Designing a minibinder against a RelE/ParE family toxin

A tryptophan on a strand is the most distinctive residue of this site on the target, a type II toxin-antitoxin system RelE/ParE family toxin. Loops and part of a helix complete the surface, which faces an 86-residue minibinder. Nothing here rests on measurement: all structures and effects are predicted.

Target sequence: MRLFMFTSQAKDDLHAFAGDEAGSKLPSKYAPWGLTGTLGSRESPPHKFPRKAIEQAISTDGFQLWRMKSKG

Starting binder sequence: SVEEAIEFFEEYDLPPKQAFNVFIEYMKEEGKDEEKLNEVLKAFLKAAKKKGVKKGVEKTEKYLKKNYPKEKKVIERFIKILKKNQ

The two are predicted to dock like this:
Amino acid sequence: MRLFMFTSQAKDDLHAFAGDEAGSKLPSKYAPWGLTGTLGSRESPPHKFPRKAIEQAISTDGFQLWRMKSKG
Amino acid sequence: SVEEAIEFFEEYDLPPKQAFNVFIEYMKEEGKDEEKLNEVLKAFLKAAKKKGVKKGVEKTEKYLKKNYPKEKKVIERFIKILKKNQ
């Protein structure tokens, strides 16, 4: 499954993985979303993010949300 | 590995259910039973709905630390996300 990476332009530090380039299932509460990258089906997500967990979230919720913890 | 999981949960925030699924994937990489961990997730969601999120997290933490003592550090980091406070 190809993954598409997005960053919210409305909520700082909020990122998502989606299953389509348009991000049609991304939550509208944090729209607009900007496409920042893509991962082929055999490429590893950044920071050892488990691909299987991302794919399960996309299958059930339409997206996987994530953000880096704030450090001042 | 366990070290990678610790680093992940130290650096990132996720919605609780999605964080639980990430935790399960890391534990599966360490050879733990995915179906048993999925039952823990179901029990957490049920307890959080019926008894409140705080009680659900307490029960989940106690169970995980008892059954996976070698993974105590990753469990503690993961539980911090569930304890959330925003």

Each step makes substitutions in the working design, meaning the best binder so far.

Step 1. Problem: Binder Q18, in helix 2, lies against target A57 and Q64 and hydrogen-bonds to D61, Q64 and the backbone of F63 and L65. Does the Q18Y variant hold onto the target as well as before? Solution: No, it is predicted to hold less well. Tyrosine packs more broadly and still bonds to target D61 and F63, but not to Q64 or L65. Its hydroxyl probably cannot replace an amide that donates and accepts through separate atoms.

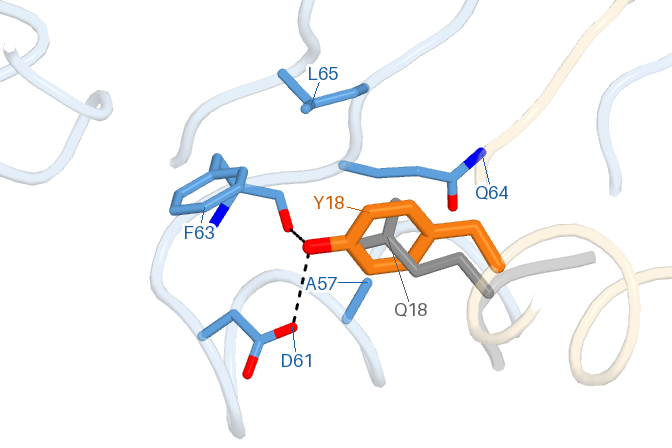
Q18Y with target A57, D61, F63, Q64 and L65, showing the old side chain in gray, the new in orange and target residues in blue. Throughout, dashed lines are the polar contacts of just the one model drawn; only those that persist from model to model count as bonds in the text.

Step 2. Problem: Q18A trims the same glutamine, with its bonds to target D61, F63, Q64 and L65, to a methyl group. What happens to binding? Solution: It is predicted to fall sharply. No reliable bound arrangement emerges, plausibly because alanine cannot supply the hydrogen bonds that position helix 2.

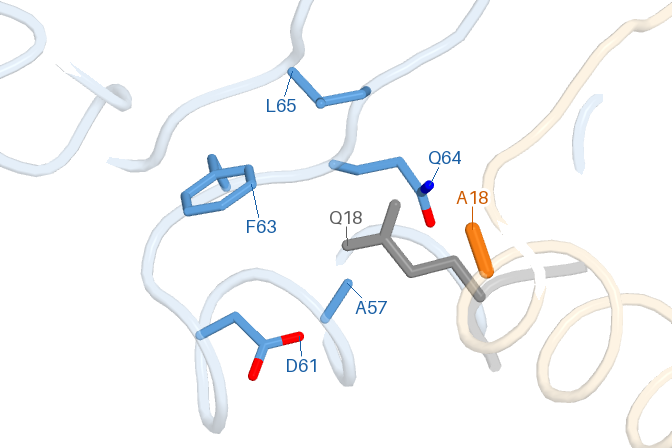
Q18A with target A57, D61, F63, Q64 and L65.

Step 3. Problem: Binder Y12, in the loop after helix 1, rests against target H47, W66 and M68 and hydrogen-bonds to H47. Does Y12I leave binding intact? Solution: Yes, and predicted binding improves greatly, so Y12I enters the working design. Isoleucine touches the same residues without the hydrogen bond. A compact, branched side chain seems to fit here better than an aromatic ring.

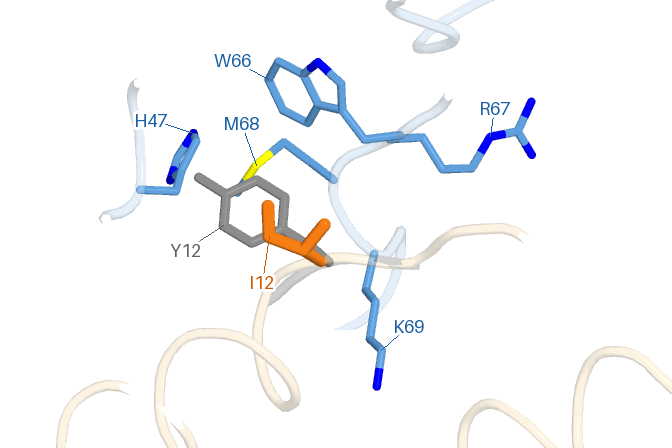
Y12I with target H47, W66, R67, M68 and K69.

Step 4. Problem: Binder E11, in helix 1, pairs backbone to backbone with target K69. Binder Y26, in helix 2, touches target P50 and bonds to the K48 backbone, while binder R77, in helix 5, has no lasting contact. Should a variant with E11K, Y26F and R77K bind worse than the working design? Solution: No, it is expected to bind better, and all three are carried forward. K11 keeps the backbone pairing, F26 keeps the packing without the hydrogen bond, and K77 stays off the target. These contacts do not explain the gain, and no single substitution can be credited.

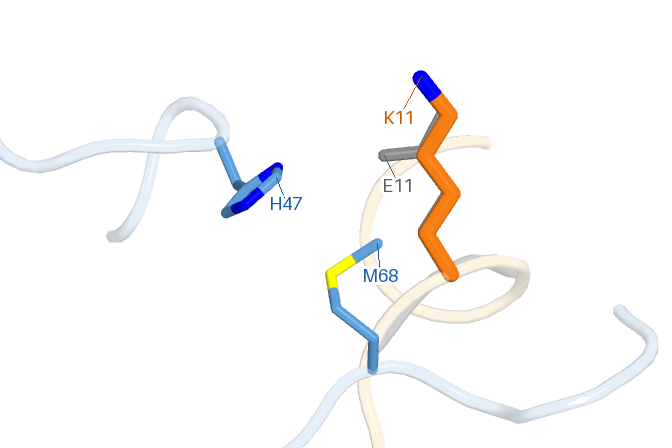
E11K with target H47 and M68.

Step 5. Problem: Binder K17 (helix 2), D33 (a loop) and G56 (helix 4) have no persistent target contacts. True or false: with K17H, D33N and G56S, the binder no longer binds as well as the working design. Solution: True, modelled binding is much weaker. Binder H17 gains a hydrogen bond to target D61, and binder D13 a salt bridge to target K69, so the contacts leave the loss unexplained.

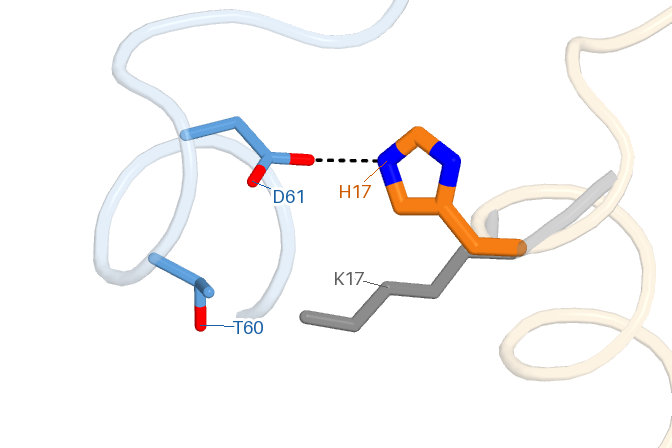
K17H with target T60 and D61.

Step 6. Problem: K17H now comes alone, replacing a lysine with no settled target partner. Does this variant hold on as well as the working design? Solution: No, its predicted hold is weaker. The bonds to target D61 and K69 reappear, and binder N21 engages target A53. New polar contacts may fail to repay the cost of shedding water.

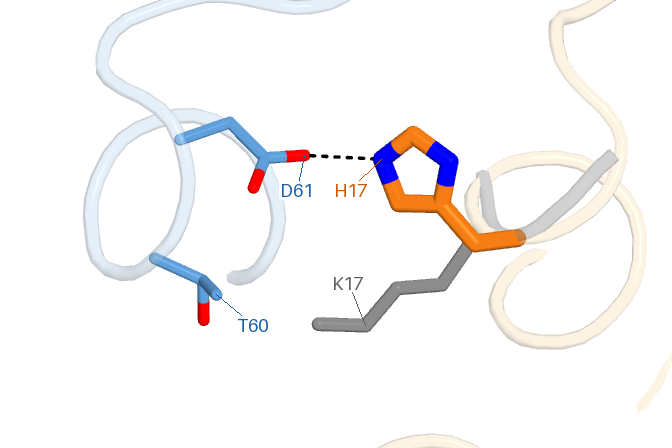
K17H with target T60 and D61.

Step 7. Problem: Binder F78, in helix 5, makes no regular contact with the target. What happens to binding in the F78M variant? Solution: It is expected to go down. Methionine also stays clear, although contacts appear elsewhere with target H47, A53 and K69. The ring may support the binder's own fold better than a flexible chain does.

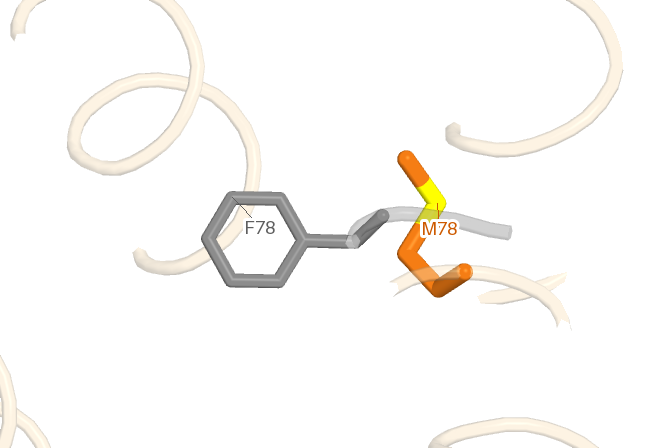
F78M, with the old binder laid onto the new pose and no target residue near enough to draw.

Step 8. Problem: Binder P15, in the loop before helix 2, leans on target L65, while binder K17 and A19 in that helix lack stable contacts. Do P15E, K17H and A19M leave binding intact? Solution: No, they severely impair predicted binding. H17 bonds to target D61, but E15 leaves L65. Binder Q18 loses its bonds to the target backbone, and binder V22 parts from target A53, suggesting that helix 2 shifts.

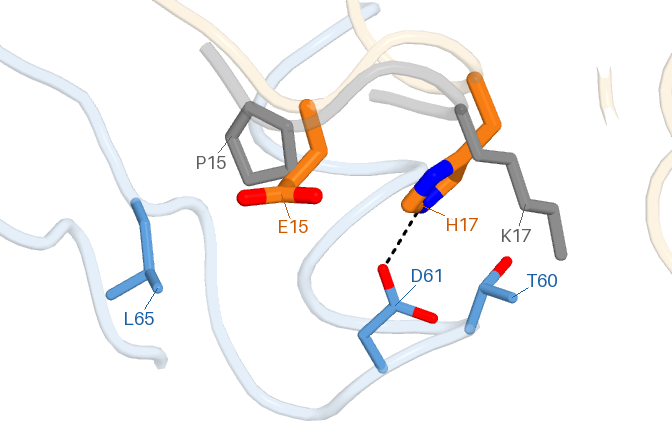
P15E and K17H with target T60, D61 and L65.

Step 9. Problem: P15E and K17H now come with E71D, in a later binder loop. Of the original residues, only P15 steadily touches the target, at L65. Should this variant bind worse than the working design? Solution: Yes, it is predicted to bind worse. E15 just grazes target L65, and H17 bonds to target D61. Binder Q18 keeps its bonds, which may explain the smaller loss than in step 8 and casts suspicion on A19M there.

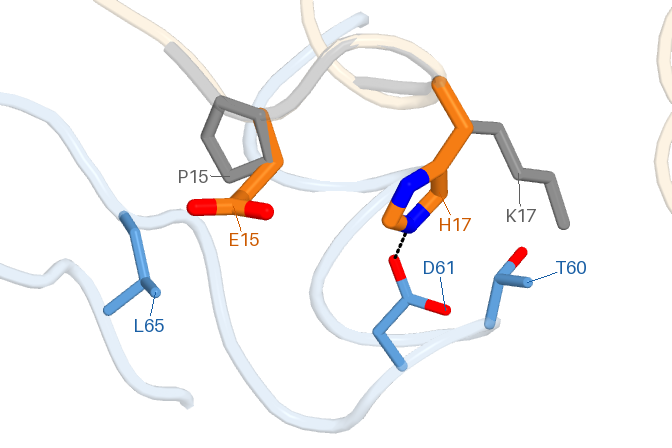
P15E and K17H with target T60, D61 and L65.

Step 10. Problem: Binder L41, in helix 3, lies outside the interface. True or false: with L41F, the binder no longer binds as well. Solution: False, computed binding is about the same, and the working design keeps L41. Phenylalanine does not engage the target either, and the fold presumably has room for it.

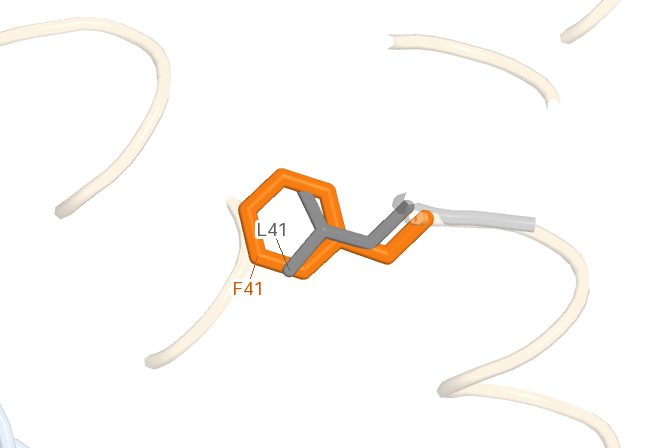
L41F, with no target residue near enough to draw.

Step 11. Problem: Binder K17, L45 (helix 3) and G56 make no sustained target contact. Does a variant with K17H, L45K and G56S hold on as well as before? Solution: No, it is modelled as holding less well. H17 again bonds to target D61, and K45 brushes target T60. Given step 6, K17H could account for the decline, though the other substitutions are not tested singly.

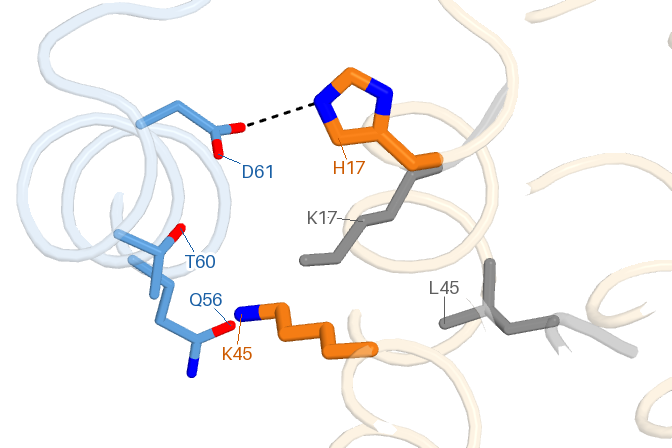
K17H and L45K with target Q56, T60 and D61.

Step 12. Problem: At the end of helix 1, binder E10 skims target K69 and binder K11 pairs with its backbone. Binder I12 sits against target H47, W66 and M68. What happens to binding with E10Q, K11W and I12F? Solution: It is predicted to drop steeply. All three positions keep their partners. A poorly fitting ring at position 12 would agree with step 3, but the other substitutions may share the blame.

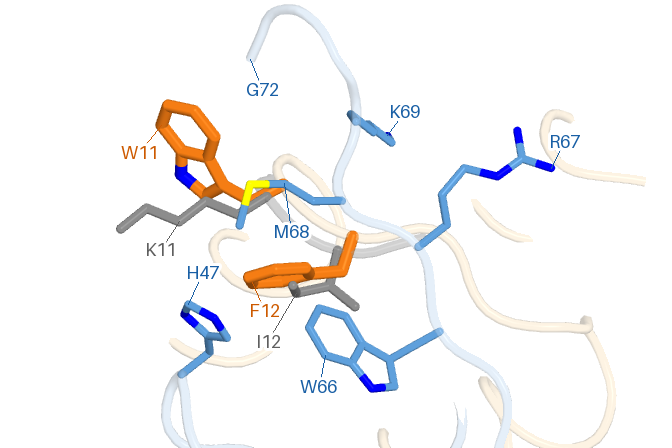
I12F and K11W with target H47, W66, R67, M68, K69 and G72.

Step 13. Problem: Binder I81, in helix 5, makes only glancing contact with target K69. Does I81E leave binding intact? Solution: No, it impairs predicted binding. Glutamate forms a salt bridge with target K69, but that probably does not make up for lost hydrophobic packing within the binder.

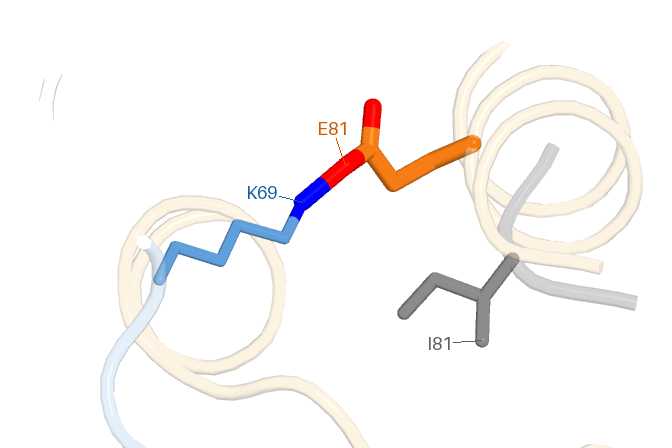
I81E with target K69, the old binder laid onto the new pose.

Step 14. Problem: Binder F8, in helix 1, touches target F49. In the following loop, binder I12 meets target H47, W66 and M68, and binder L14 meets target F49 and W66. Should a variant with F8Y, I12M and L14D bind worse than the working design? Solution: Yes, it is expected to bind far worse. The binder can no longer be placed on the target with confidence. Burying aspartate's charge against aromatic rings is a likely cause, although L14D is not isolated.

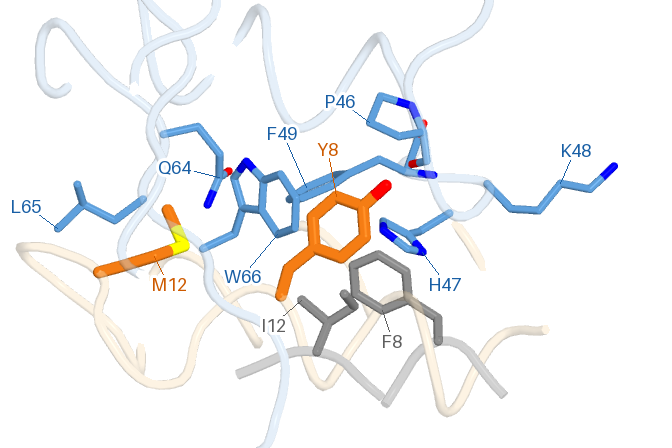
F8Y and I12M, laid onto the earlier design's pose, with target P46, H47, K48, F49, Q64, L65 and W66.

Step 15. Problem: L14F enlarges the binder leucine that lies against target F49 and W66. True or false: this variant no longer binds as well as the working design. Solution: True, predicted binding is much poorer. Phenylalanine reaches the same partners, and binder K17 gains a salt bridge with target D61. The ring is probably too bulky or too flat for the space that leucine fills.

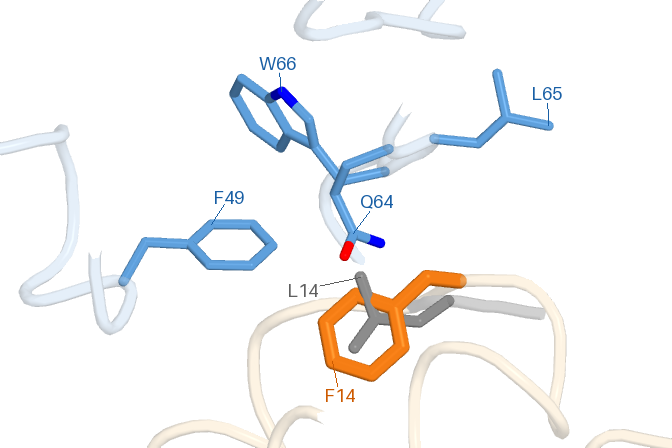
L14F with target F49, Q64, L65 and W66.

Step 16. Problem: Binder F9, in helix 1, hydrogen-bonds through its backbone to target K69. Does the F9A variant hold on as well as before? Solution: No, its computed hold is far weaker. The backbone bond survives, so the contacts offer no explanation. The ring may brace helix 1 and the adjoining loop against the binder's core.

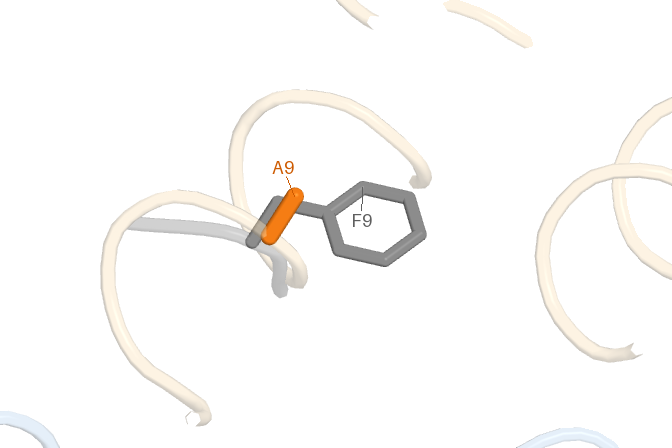
F9A, with no target residue near enough to draw.

Step 17. Problem: Binder Q18 still bonds to target D61, Q64 and the backbone of F63 and L65. What happens to binding with Q18L, a nonpolar replacement of similar size? Solution: It is expected to fall a long way. Leucine rests on target A57 and Q64 without hydrogen bonds, and binder V22 loses touch with target A53. Together with steps 1 and 2, this suggests that the amide itself matters.

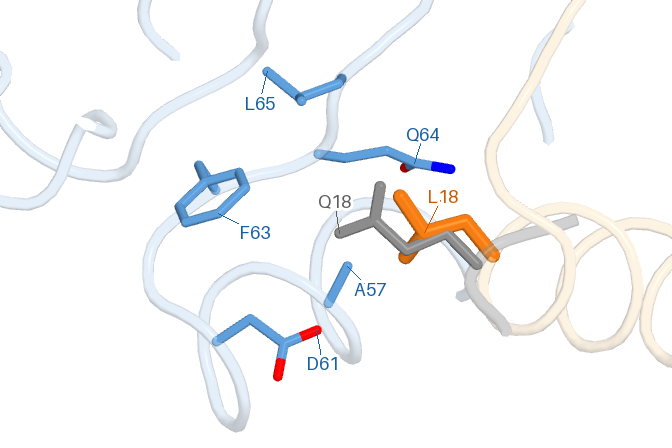
Q18L with target A57, D61, F63, Q64 and L65.

Step 18. Problem: Binder N21, in helix 2, lightly touches target A53 and Q56. Does N21I leave binding intact? Solution: No, it greatly impairs modelled binding. Isoleucine packs against those residues, but binder P15 leaves target L65, and binder Q18 loses its bonds to target Q64 and the F63 backbone. The branched side chain may push helix 2 out of position.

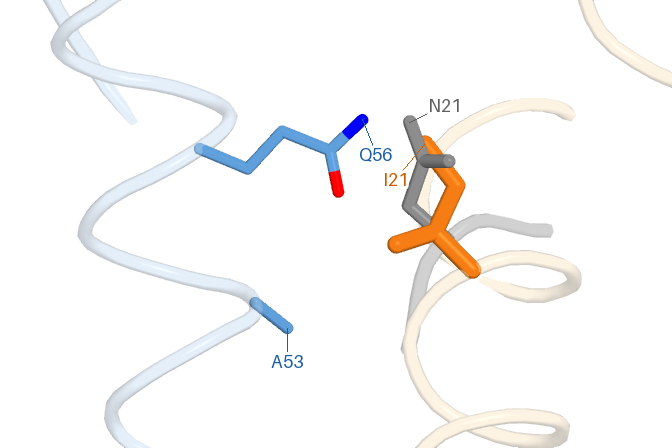
N21I with target A53 and Q56.

The best design overall is the one from step 4, carrying E11K, Y12I, Y26F and R77K. It is predicted to bind far better than the starting binder, with a confidently modelled interface.

Final binder sequence: SVEEAIEFFEKIDLPPKQAFNVFIEFMKEEGKDEEKLNEVLKAFLKAAKKKGVKKGVEKTEKYLKKNYPKEKKVIEKFIKILKKNQ

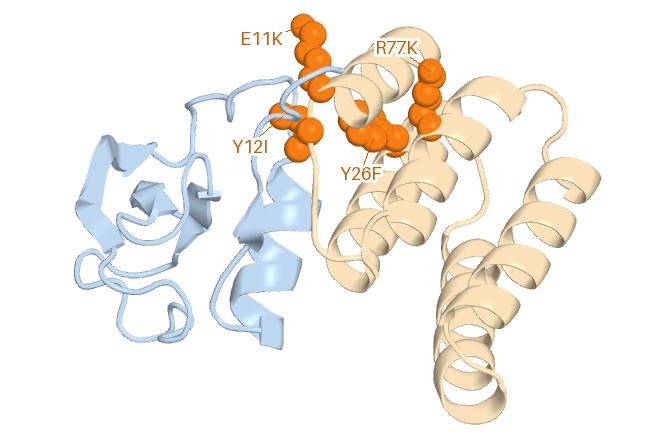
The whole final complex, with the target in pale blue, the binder in pale orange and side chains that differ from the start as orange spheres.

The predictions favor a binder loop that follows the target strand with medium-sized aliphatic side chains: I12 against target H47, W66 and M68, L14 against target F49 and W66, and P15 against target L65. Binder K11 and D13 secure this stretch by pairing with the backbone of target K69 and R67. In helix 2, they favor glutamine at position 18, bonded to target D61, Q64 and the nearby backbone. Binder F8, V22 and F26 provide nonpolar cover for target F49 and P50, though none is tested alone.

The predictions argue against aromatic rings at binder positions 12 and 14, histidine at 17, isoleucine at 21 and probably a charge at 14. They also favor keeping binder F9, F78 and I81, which likely support the fold. An added contact is a poor guide to predicted binding here, especially when it costs Q18 its hydrogen bonds.